Substitutions in a minibinder against ribosomal protein eS1

A tryptophan flanked by lysine and glutamine sits in a loop of eS1, a protein of the eukaryotic small ribosomal subunit. This loop, with a neighboring helix and strands, is the target site for an 87-residue minibinder. Every structure and binding effect described here is computed rather than measured, and is presumably a reasonable guess.

Target sequence: MAVGKNKRISKGKKGGKKKASDPFAKKDWYDIKAPTMFTVRNVGKTLVTRTQGTKIASEALKGRVFEVSLADLQKNEDDAFRKMRLRVEDVQGRNCLTNFWGMDFTTDKLRSLVRKWQTLIEAHVDVKTTDGYTLRVFCISFTKKRQGQIKRTCYAQSAQIRQIRKKMMEIITREATSCDLKELVAKFIPESIGKDIEKSCQGIYPLQNTFIRKVKVLKAPKFDITKLMEVHGDYSEEVGAKIERPAAAAPAVEEAATA

Starting binder: HSIEEDNEERRRFIRDVYRQVLPLVDEDNKELLEEVKEIFLEFIREEEDNDDADELLRNFVEALDIFLDEDEYGDIFDLYERFMRRR

The binder's second helix runs from the target's K214 past R111 to the loop, while its third helix lies along the target's W117, Y155 and L120. Each step alters the parent, meaning the best design so far.

The first step makes I66->N and F67->Y in the third helix, and predicted binding is greatly improved. Isoleucine only rests against the target's L120 and E122, whereas asparagine hydrogen-bonds to their backbone and to R165, and also touches I121. The tyrosine bonds to the target's E122, where phenylalanine had no lasting contact. This step cannot apportion credit, and both substitutions are carried forward.

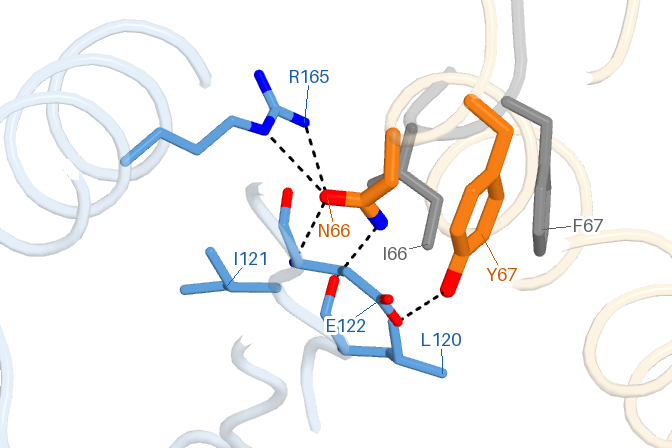
I66->N and F67->Y beside target L120, I121, E122 and R165, with old side chains gray, new ones orange and target residues blue. Dashes in these pictures mark polar contacts in a single prediction; only those that persist from model to model count as bonds in the text.

Next, E42->D with the reversal N66->I ranks far worse. Neither acid at binder position 42 holds on to the target, while isoleucine gives up the asparagine's hydrogen bonds and touches only the target's E122. That loss is the likelier cause, since a hydrocarbon side chain cannot pair with backbone polar groups.

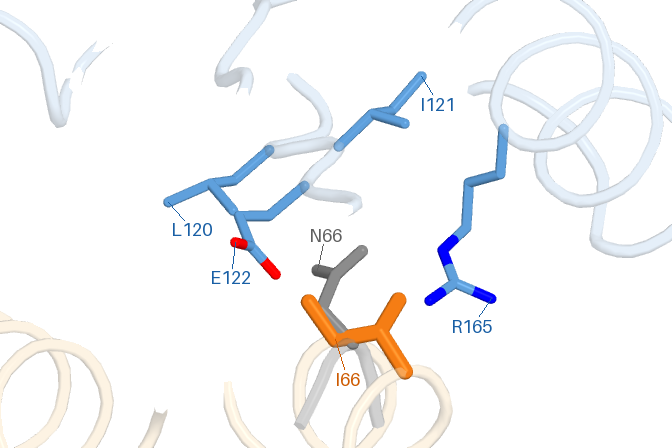
N66->I near target L120, E122 and R165.

Combining E47->L and L56->W is predicted to impair binding severely. In the parent, loop residue E47 forms a salt bridge with the target's K116, and L56 nestles against K116 and W117. The variant cannot be placed reliably, so lost charge pairing and crowding by tryptophan are only possible explanations.

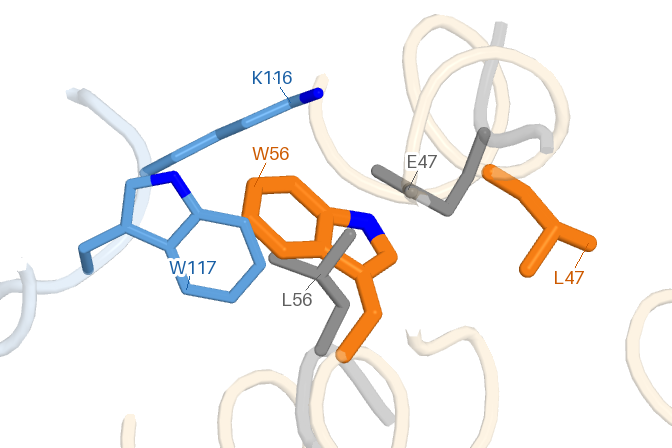
L56->W and E47->L overlaid on the parent's pose, beside target K116 and W117.

With D28->W and V36->S in the second helix, predicted affinity decreases sharply. The parent's D28 pairs with the target's basic R136, K214 and K216, while V36 only grazes V114 and L120. Again the variant's placement is uncertain, though removing an acid from a positive patch is plausibly costly.

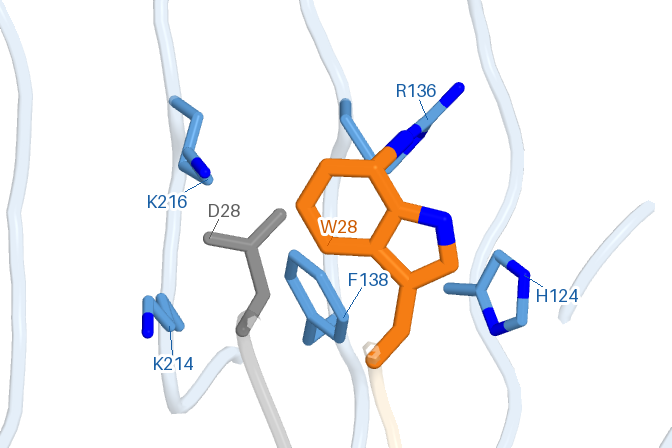
D28->W with target R136, F138, K214 and K216.

Pairing D28->W with E35->Y is strongly disfavored by the calculation. Tryptophan lies against the target's R136, F138 and K216 but cannot replace the salt bridges. Tyrosine trades the glutamate's bridge to the target's R111 for a hydrogen bond to T107 and contact with L110. Two setbacks now share D28->W, which suggests, without isolating it, that the aspartate matters.

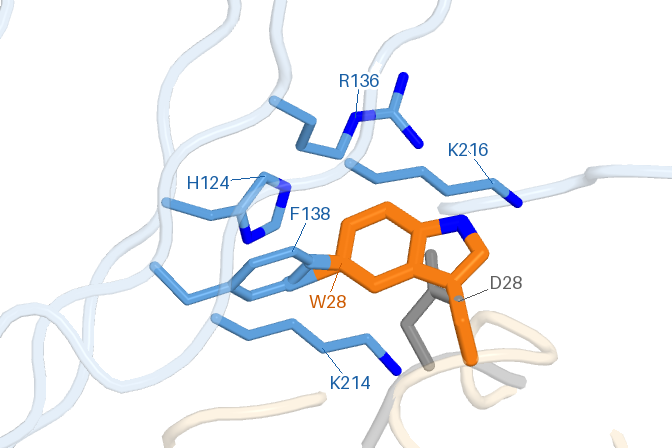
D28->W among target H124, R136, F138, K214 and K216.

The single substitution F43->Q, in the second helix, ranks far worse. Phenylalanine covers the target's R115 and K116, but glutamine reaches only K116, and some third-helix contacts also disappear. The ring probably supports the interface by lying against the hydrocarbon stems of these long basic residues.

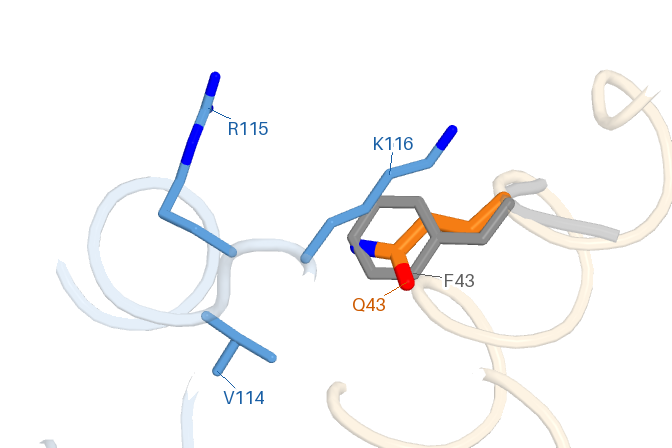
F43->Q beside target V114, R115 and K116.

After D65->Q and N66->K, predicted binding is much reduced. Binder position 65 exchanges a marginal contact with the target's R165 for a hydrogen bond to S158. Lysine touches the target's E122 without forming a salt bridge, and the backbone bonds vanish. Polarity alone seems insufficient at position 66.

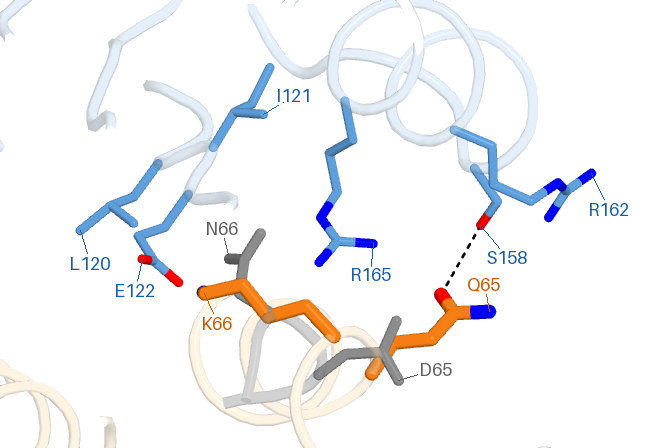
N66->K and D65->Q near target L120, E122, S158 and R165.

The variant carrying A63->L and N66->H ranks worse. Leucine reaches the target's L120, which alanine did not steadily contact. Histidine, however, engages the target's I161 and R165 and leaves the strand that asparagine held. The added hydrophobic contact apparently fails to compensate.

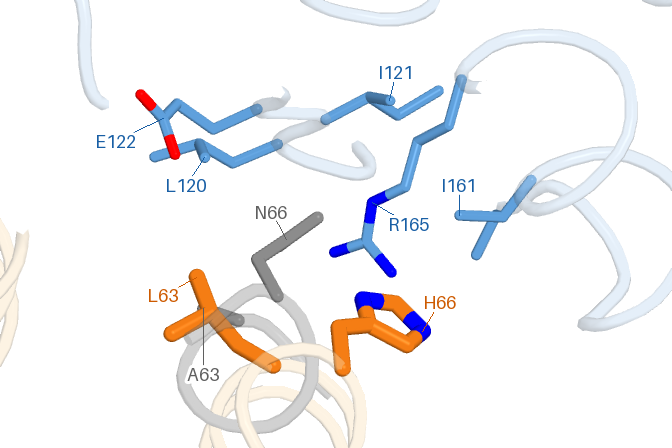
N66->H and A63->L near target L120, E122, I161 and R165.

On its own, E35->V in the second helix is predicted to improve binding. Valine loses the salt bridge to the target's R111 but still leans on that residue and now meets L110, while the binder's E38 takes over the bridge. A compact nonpolar side chain seems to suit this face of the target's helix. This variant becomes the parent.

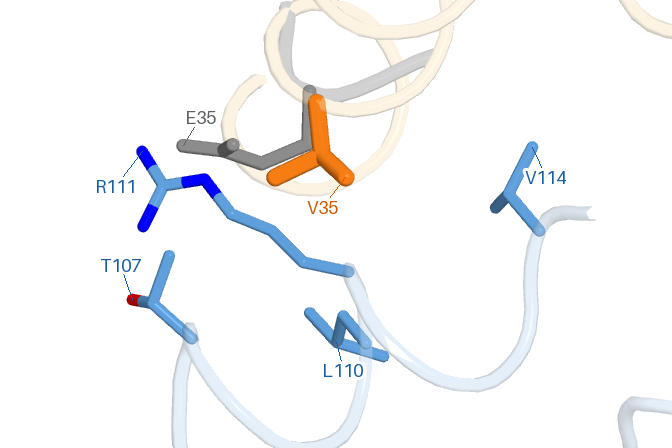
E35->V against target T107, L110, R111 and V114.

With E47->K and D65->A, predicted binding is essentially unchanged. Position 47 loses its salt bridge to the target's K116, but the binder's adjacent E48 forms one instead, which may cushion the charge reversal. Alanine, like aspartate, only brushes the target's R165. The parent is retained.

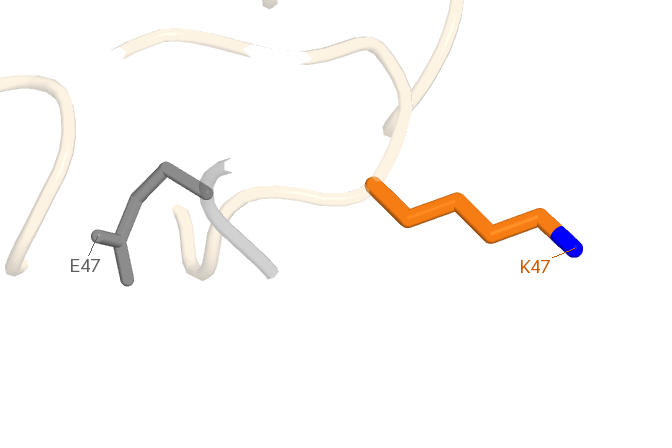
E47->K with the parent overlaid on the new pose and no target residue near enough to draw.

Introducing D52->M and E55->F in the third helix leaves the ranking about the same. Both acids lose salt bridges to the target's R152. Methionine still lies against the target's W117 and R152, while phenylalanine only skims W117 and Y155. These bridges appear dispensable, but neither substitution is kept.

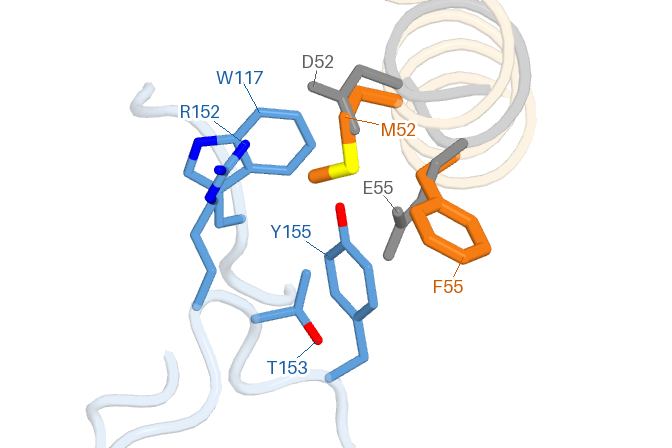
E55->F and D52->M around target W117, R152 and Y155.

When I39->N accompanies N59->Q, predicted affinity increases. Asparagine 39 hydrogen-bonds to the backbone of the target's R111 and V114, where isoleucine offered only nonpolar contact. The longer amide at position 59 keeps the bond to the target's Q118 backbone and adds others to the R115 and W117 backbone and to Y155. The binder's E38 loses its salt bridge, but the new bonds probably outweigh this. Either substitution could be responsible, and both enter the parent.

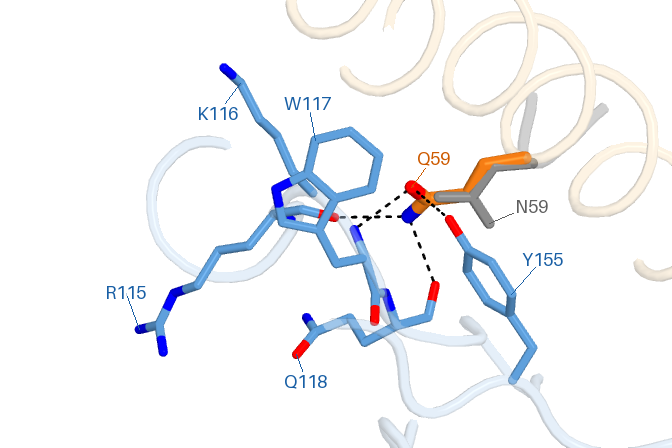
N59->Q beside target R115, K116, W117, Q118 and Y155.

The second-helix charge reversal E31->R is neither favored nor disfavored by the calculation. Glutamate sits near the target's like-charged D104, whereas arginine forms a salt bridge with it and bonds to the F105 backbone. Arginine also approaches the target's K83, so one repulsion may simply replace another. The parent keeps E31.

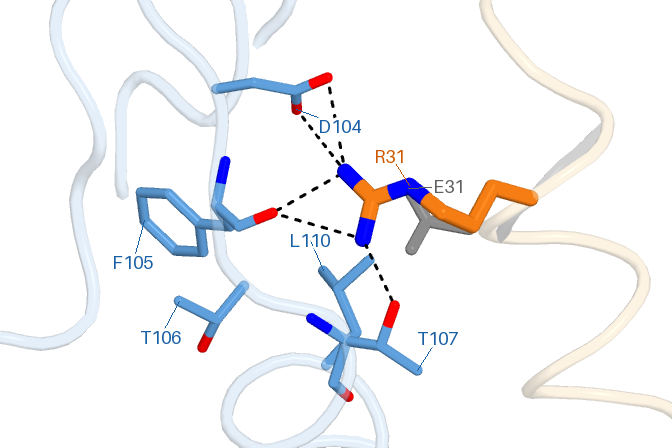
E31->R near target D104, F105, T107 and L110.

Together, F43->E and N66->K are predicted to impair binding greatly. Glutamate gains a salt bridge to the target's K116 but loses the ring's contact with R115, and lysine again forfeits the bonds to the target's L120 and E122 backbone. Earlier steps suggest that both substitutions contribute, and neither is adopted.

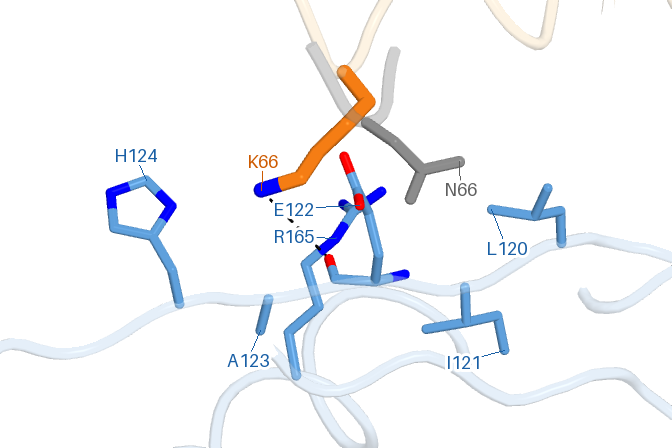
N66->K beside target L120, I121, E122 and R165.

The best design overall carries E35->V, I39->N, N59->Q, I66->N and F67->Y. It ranks far better than the start, and its interface is predicted with confidence.

Final binder: HSIEEDNEERRRFIRDVYRQVLPLVDEDNKELLEVVKENFLEFIREEEDNDDADELLRQFVEALDNYLDEDEYGDIFDLYERFMRRR

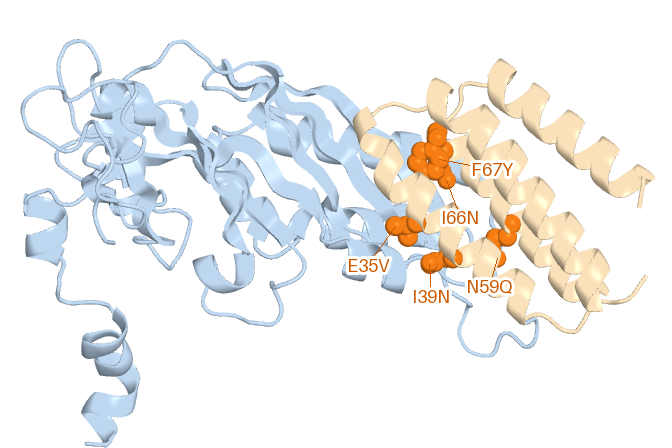
The final complex, with the target pale blue, the binder pale orange and side chains that differ from the start as orange spheres.

The predictions favor a binder whose amide side chains pair with the target's backbone, since an amide can both donate and accept hydrogen bonds. The best-supported case is asparagine at binder position 66, with Y67 alongside, while N39 and Q59 jointly apply the same idea around the tryptophan loop. They also favor phenylalanine at 43, a compact nonpolar residue at 35 and, less directly, an acid at 28 facing the target's K214 and K216.

The charges at binder positions 31, 47, 52, 55 and 65 appear more negotiable. The predictions argue against isoleucine, lysine or histidine at 66, glutamine or glutamate at 43, and tryptophan at 28 or 56, although of these only glutamine at 43 is tested alone.